# Nanobody mutations against Brugia malayi cystatin cpi-2

The target, cystatin cpi-2 from Brugia malayi: LIHRREIPHMESKGQMQRGQVLLGGWQERSPEDNEILELLPSVLTKVNQQSNDEYHLMPIKLLNVSSQVVAGVKYKMEVQVARSECKKSASEQVNLKTCKKLEGHPDQVMTLEVWEKPWEDFLQVNILETKVLSSV

The starting binder, a nanobody (VHH): QVQLQESGGGLVQPGGSLRLSCAASGFTVSTSWTSWVRQAPGEGREWVSSISYSGGITFYAKSVKGRFTIARDNVKNTLYLLMDSLKSDDTAVYYCAKSRRGGGPAFASWGQGTQVTVSS

The predicted pose of the binder on its target:
């Protein structure tokens, strides 16, 4: 993996904030960006809708992420996920933020393409790859 | 508690300019996805512009692109809409909103609005 330095935030005035320069359409983003981390539960909800697993998967850690400005924002991300104790057969609405990790199962790393348009309440998630981690 | 207070509206002639402000409390504008939305008399709400938290990436409705600019001041925790080349079709109450992502209505928190009237 090639690590790219984040371009420092530069503000021309306290009234405006300059965005990152986009090269080739994709920009590396920090896996610790709160904006992106806040999106993960909704992303996993979409992932779980595409899954036949008995348990809801929950996010464990965002490993890397890039974004592209289109009509909205597209992300490509690798997310470490785990089965949670929250079963899909439960009748009540699931809140992944309160689910606990189900022990005895290896974590997985999913490569996801995510497209959001917050002003339309639009979120699309495509699962590109899933790799089961060789756990300890 | 999230609160949003818009100001800066008024009466302006076509071709004129205005700057709207939205003072925010209960959340930080630099860590949120925030938007301007407008509502003309007798119409539904129309999205105008959004600014993402990270990198200050901006989005505009086709009807305002090139004329309006969304901006923010992180020190004052304030969102702005700079409106140039105003047209009569821009007459509306303008609201700032904090977007909710992935679990409910697109806009979960609203201000009280500020009236913009464009007339000759």
């Amino acid at each position: 993996l090639i690590h790219r330095r984040e371009i420092p935030h530069m503000e021309s005035k306290g009234q405006m904030q300059r965005g990152q320069v986009l090269l080739g359409g994709w920009q590396e983003r920090s896996p610790e960006d709160n904006e992106i981390l806040e999106l993960l539960p909704s992303v996993l909800t979409k992932v779980n809708q595409q899954s036949n697993d008995e348990y809801h998967l929950m996010p464990i850690k965002l490993l890397n992420v890039s974004s592209q400005v289109v009509a909205g924002v597209k992300y490509k991300m690798e997310v470490q996920v785990a089965r949670s104790e929250c079963k899909k057969s439960a009748s009540e609405q699931v809140n992944l933020k309160t689910c606990k990790k189900l022990e005895g199962h290896p974590d997985q790393v999913m490569t996801l393409e995510v497209w959001e348009k917050p002003w339309e309440d639009f979120l699309q998630v495509n699962i590109l790859e899933t790799k089961v981690l060789s756990s300890v | 508690q999230v609160q949003l207070q818009e100001s800066g509206g008024g009466l302006v002639q076509p071709g004129g300019s205005l700057r709207l402000s939205c003072a925010a409390s209960g959340f930080t504008v630099s860590t949120s996805w925030t938007s301007w939305v407008r509502q003309a008399p007798g119409e539904g709400r129309e999205w105008v512009s959004s600014i993402s938290y990270s990198g200050g990436i901006t989005f505009y409705a086709k009807s305002v692109k090139g004329r309006f600019t969304i901006a923010r001041d992180n020190v004052k925790n304030t969102l702005y809409l700079l409106m140039d080349s105003l047209k009569s079709d821009d007459t509306a109450v303008y609201y700032c909103a904090k977007s909710r992502r992935g679990g409910g209505p697109a806009f979960a928190s609203w201000g009280q609005g500020t009236q913009v009237t464009v007339s000759s």

The site on the target spans a helix (including E35, E38, L39 and S42), strands (V69, V73, E116) and loops (Q15 to L22, P118, W119, D121). Numbering runs sequentially along each chain and follows no antibody scheme. All structures and outcomes here come from a model, and experiments could show something different.

## Design 1: Y53G

Y53G, in the binder's CDR2, comes out far ahead of the start in the prediction and becomes the working design. G53 hydrogen-bonds through its backbone to target E35. The start has no reliable pose to compare with, so the contacts cannot show why removing the ring helps this sequence.

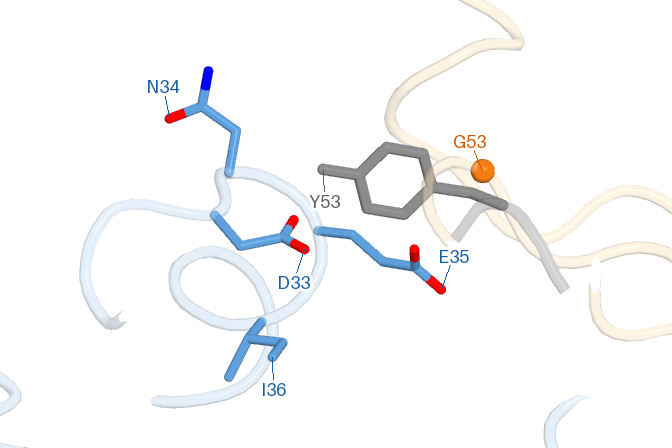
Y53G beside target D33, N34, E35 and I36, with the old side chain gray, the new one orange and target residues blue. The close-ups each come from a single predicted structure, whose polar contacts are dashed; the text follows the consensus of the predictions, so the two can differ.

## Design 2: W33Y and A106L

With W33Y in CDR1 and A106L in CDR3, the design falls far behind. Previously, W33 hydrogen-bonds to target E35 and rests against target E35, V73 and P118, while A106 touches target W119 and E120. Now the model cannot place the binder reliably. Tyrosine may cover too little surface, or leucine may need too much room.

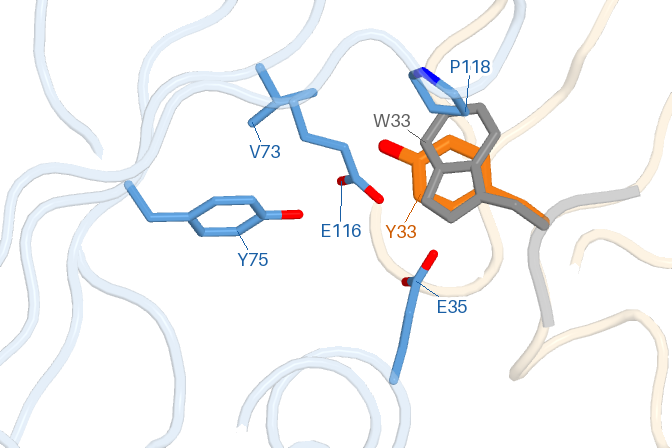
W33Y among target E35, V73, Y75, E116 and P118.

## Design 3: R101F and F107I

The CDR3 pair R101F and F107I trails the working design by a wide margin. R101 forms a salt bridge with target E116 and a hydrogen bond to the backbone of target E35, and F107 lies against target W119. No dependable pose remains after the mutations. Phenylalanine cannot make arginine's polar bonds and isoleucine lacks an aromatic face, so either could be responsible.

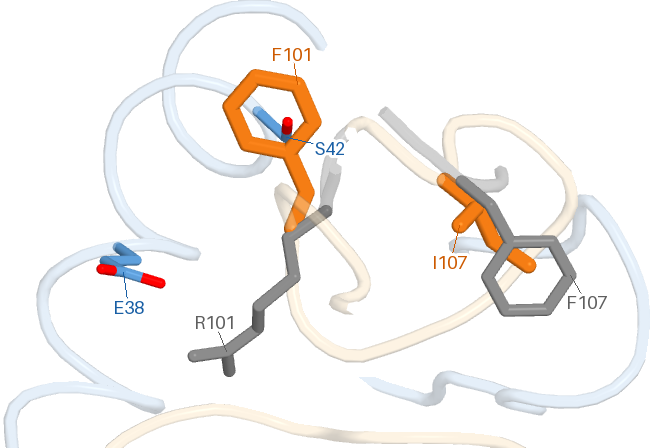
R101F and F107I near target E38 and S42, with the old binder overlaid on the new pose.

## Design 4: S52V and I57N

S52V and I57N, both in CDR2, come out behind. V52 meets target P118, while N57 keeps isoleucine's contact with target V69 and adds a hydrogen bond to target R18. However, the pose shifts, and binder W33 and G53 lose their hydrogen bonds to target E35. Those losses plausibly outweigh the local gains.

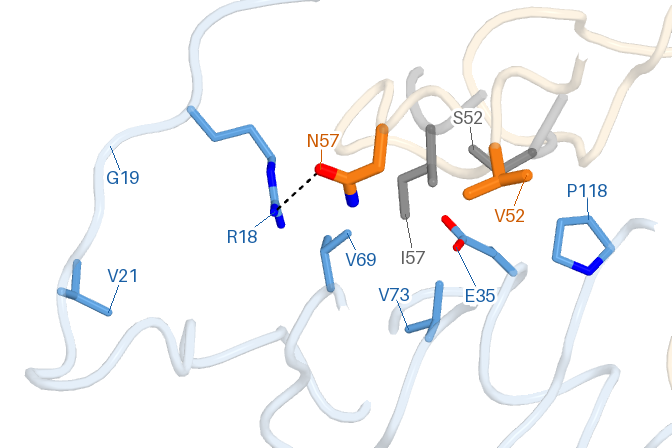
I57N and S52V with target R18, G19, V21, E35, V69, V73 and P118.

## Design 5: P105K

P105K in CDR3 finishes about level with the working design and is set aside. Proline only grazes target D121, whereas lysine bonds to it through the backbone. The binder also moves, gaining framework contacts but losing others, including the hydrogen bond from S99 to target P118. These changes may cancel.

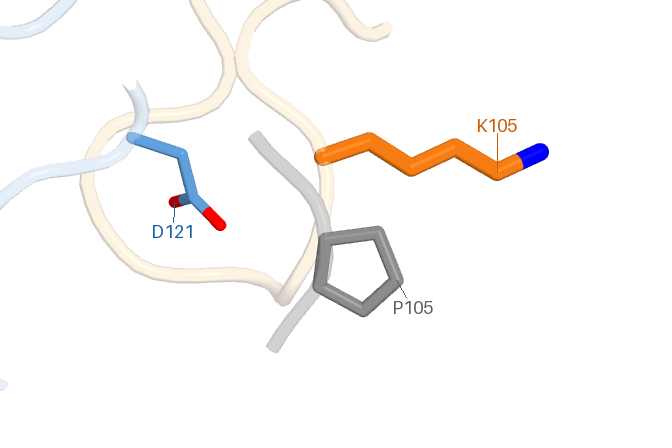
P105K beside target D121.

## Design 6: G53Y and S99L

G53Y in CDR2 and S99L in CDR3 come out ahead, and both enter the working design. Y53 keeps the backbone bond to target E35, while its side chain packs against and hydrogen-bonds with target E35 and E38. L99 gives up serine's hydrogen bond but covers target W119 as well as P118, a largely nonpolar patch suited to leucine.

This sequence differs from the start only by S99L, so that mutation accounts for the predicted gain over the start.

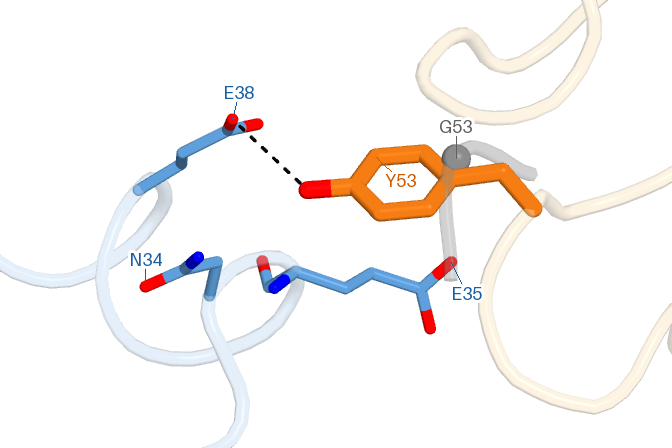
G53Y with target N34, E35 and E38.

## Design 7: G102F

G102F in CDR3 leaves the prediction essentially unchanged and is not kept. The ring settles against target L39 and S42, which glycine hardly reaches, and the framework gains contacts too. Meanwhile, binder I57 loses target L22 and V69, and binder L99 loses target W119. Packing seems to be traded between patches.

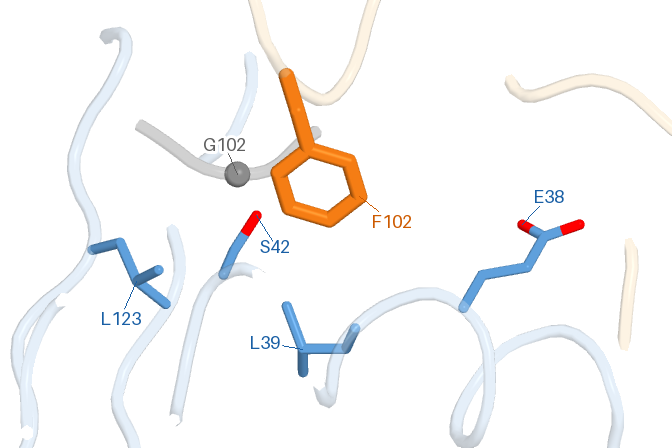
G102F near target E38, L39, S42 and L123.

## Design 8: R101L

R101L in CDR3 puts the design far behind. Arginine links target E116 to the backbone of target E35 and touches target P118; with leucine, no trustworthy pose emerges. This single mutation suggests that hydrophobic bulk cannot replace a long, positively charged side chain here, which also fits design 3.

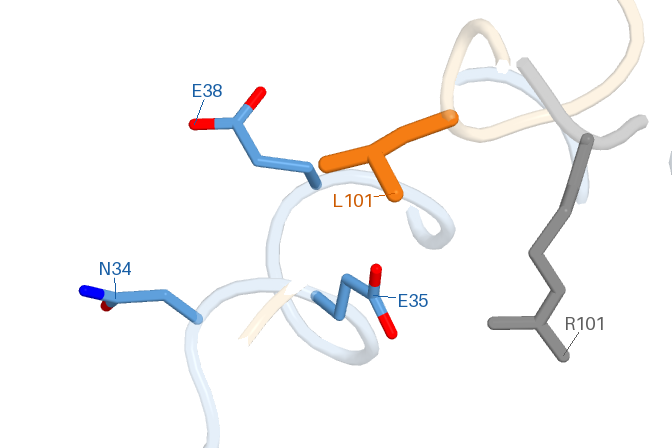
R101L near target N34, E35 and E38, with the old binder overlaid on the new pose.

## Design 9: S50Y and S52N

Together, S50Y and S52N in CDR2 land far behind. S50 sits against target W119 and S52 just brushes target E35, but their replacements leave the binder's placement uncertain. Both side chains grow, so crowding is a reasonable guess, though neither mutation is tested alone.

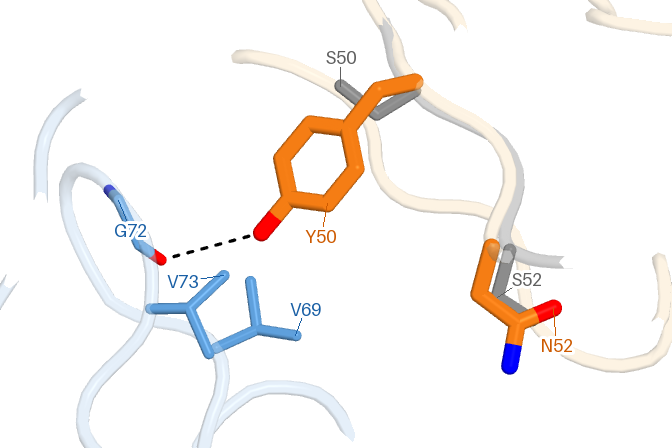
S50Y and S52N near target V69, G72 and V73, with the old binder overlaid on the new pose.

## Design 10: Y53G and A106S

Combining Y53G in CDR2 with A106S in CDR3 drops the design far behind. Y53 engages target E35 and E38, while A106 touches target W119 and bonds through its backbone to target D121. The mutant has no reliable pose. Losing the ring, adding a hydroxyl beside the target tryptophan, or both could explain this.

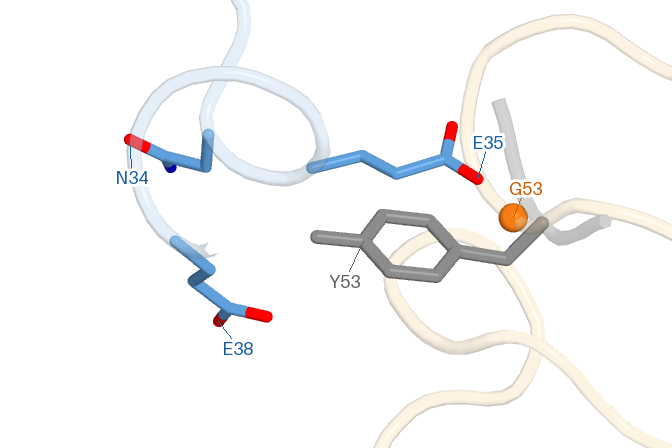
Y53G with target N34, E35 and E38.

## Design 11: R101L and G102L

R101L and G102L, neighbours in CDR3, come out far behind. The salt bridge from R101 to target E116 is again removed, and leucine replaces a glycine that only skims target L39, S42 and L123. The model finds no convincing arrangement. R101L alone causes a similar setback, and G102L does not rescue it.

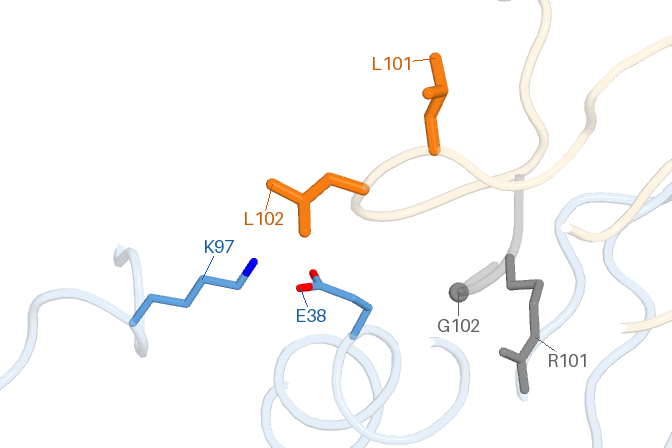
R101L and G102L near target E38 and K97, with the old binder overlaid on the new pose.

## Design 12: Y53G

On its own, Y53G in CDR2 falls behind the working design. Glycine retains the backbone bond to target E35 but loses tyrosine's side-chain contacts with target E35 and E38. The pose shifts, and binder W33 and S54 also lose contacts with target E35.

The same mutation helps in design 1, where binder position 99 is serine, so its effect depends on the surrounding sequence. The milder loss here than in design 10 also suggests that A106S adds harm there.

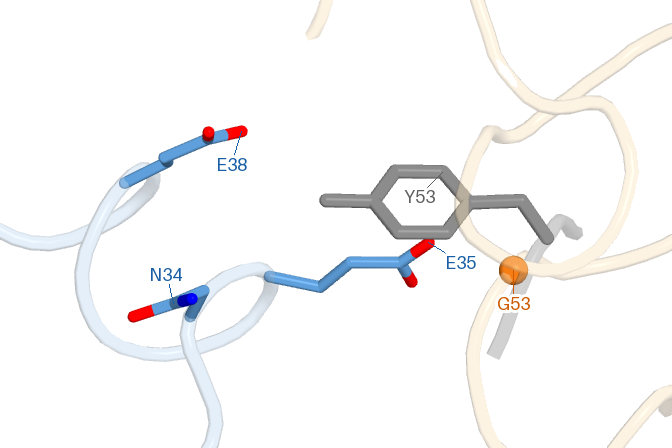
Y53G beside target N34, E35 and E38.

## Design 13: Y53V and F59M

The prediction places Y53V with F59M, both in CDR2, far behind. Y53 bonds to the target helix, and F59 spreads across target V69, G72, V73 and W119. Without these rings, the pose is unresolved. Valine lacks tyrosine's reach and hydroxyl, and flexible methionine may fit the nonpolar patch less well; their effects cannot be separated.

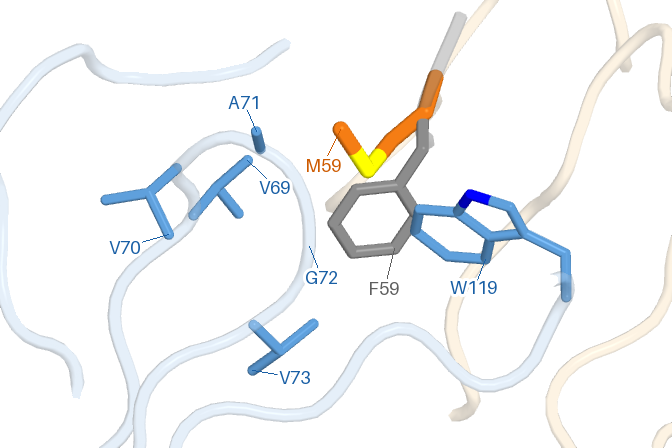
F59M with target V69, V70, A71, G72, V73 and W119.

## Design 14: P105K

P105K in CDR3 comes out ahead and joins the working design. Like proline, lysine only grazes target D121, with no salt bridge modelled. Elsewhere, binder R101 regains a contact with target L39. Replacing rigid proline may let the loop adjust, but the contacts explain little. The mutation is neutral in design 5, before Y53 and L99 are present, so context again appears to matter.

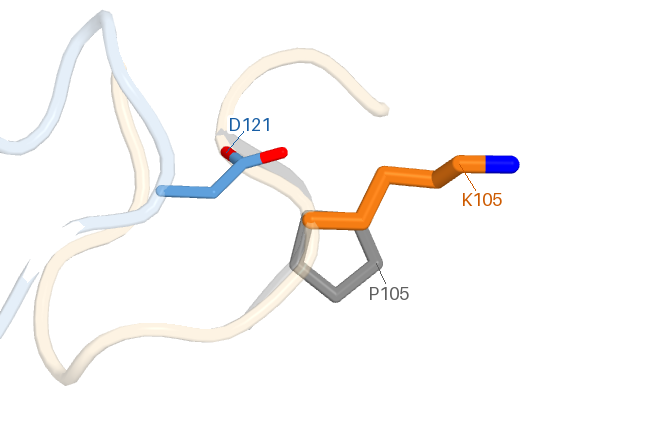
P105K next to target D121.

## Design 15: R100L

R100L in CDR3 roughly ties with the working design and is not carried forward. Both side chains make only glancing contact with target P118. As the pose shifts, CDR2 gains contacts with target S12 and Q17, while binder I57 loses target L22 and binder A106 loses its bond to target D121. Unlike its neighbour R101, this arginine appears to contribute little directly.

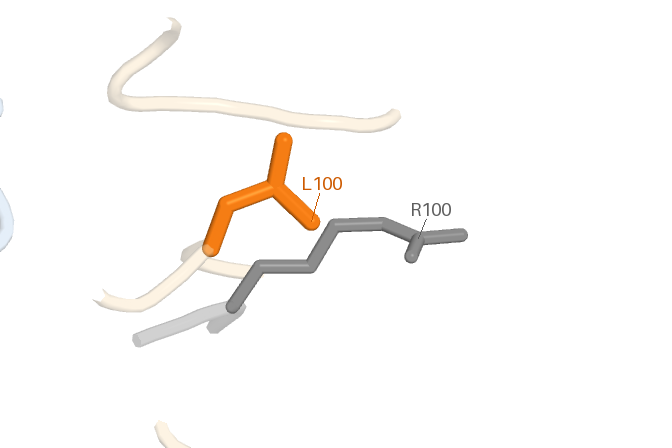
R100L, with no target residue close enough to be drawn.

## The final design: S99L and P105K

Design 14 is the best overall: QVQLQESGGGLVQPGGSLRLSCAASGFTVSTSWTSWVRQAPGEGREWVSSISYSGGITFYAKSVKGRFTIARDNVKNTLYLLMDSLKSDDTAVYYCAKLRRGGGKAFASWGQGTQVTVSS

It differs from the start by S99L and P105K and comes out far ahead of it in the prediction, although the modelled interface is only moderately confident.

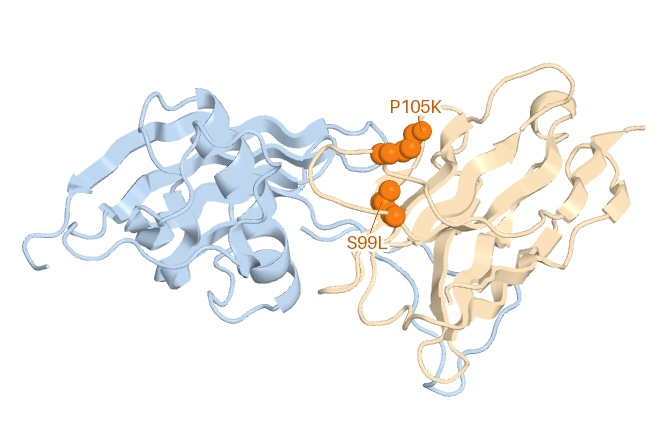
The whole final complex, with the target pale blue, the binder pale orange and side chains that differ from the start as orange spheres.

## What this target wants from a binder

The predictions favor hydrogen-bond donors and positive charge facing the target's acidic residues. The clearest case is binder R101, which pairs with target E116. Binder W33, Y53 and S54 gather around target E35, with Y53 also reaching target E38. Tyrosine is preferred to glycine there once L99 is present.

On the nonpolar patch formed by target V69, V73, P118 and W119, the predictions favor leucine at binder position 99, alongside aromatic W47, F59 and F107, aliphatic I57, and small S50 and A106. Apart from L99, support for these comes mostly from contacts and paired mutations. Lysine at binder position 105 helps alongside Y53 and L99, while positions 100 and 102 tolerate leucine and phenylalanine, respectively, without benefit.

The predictions argue against making binder R101 hydrophobic, enlarging S50 and S52 together, or replacing the interface aromatics in the combinations tried. They also disfavor new contacts that come at the expense of the hydrogen bonds around target E35.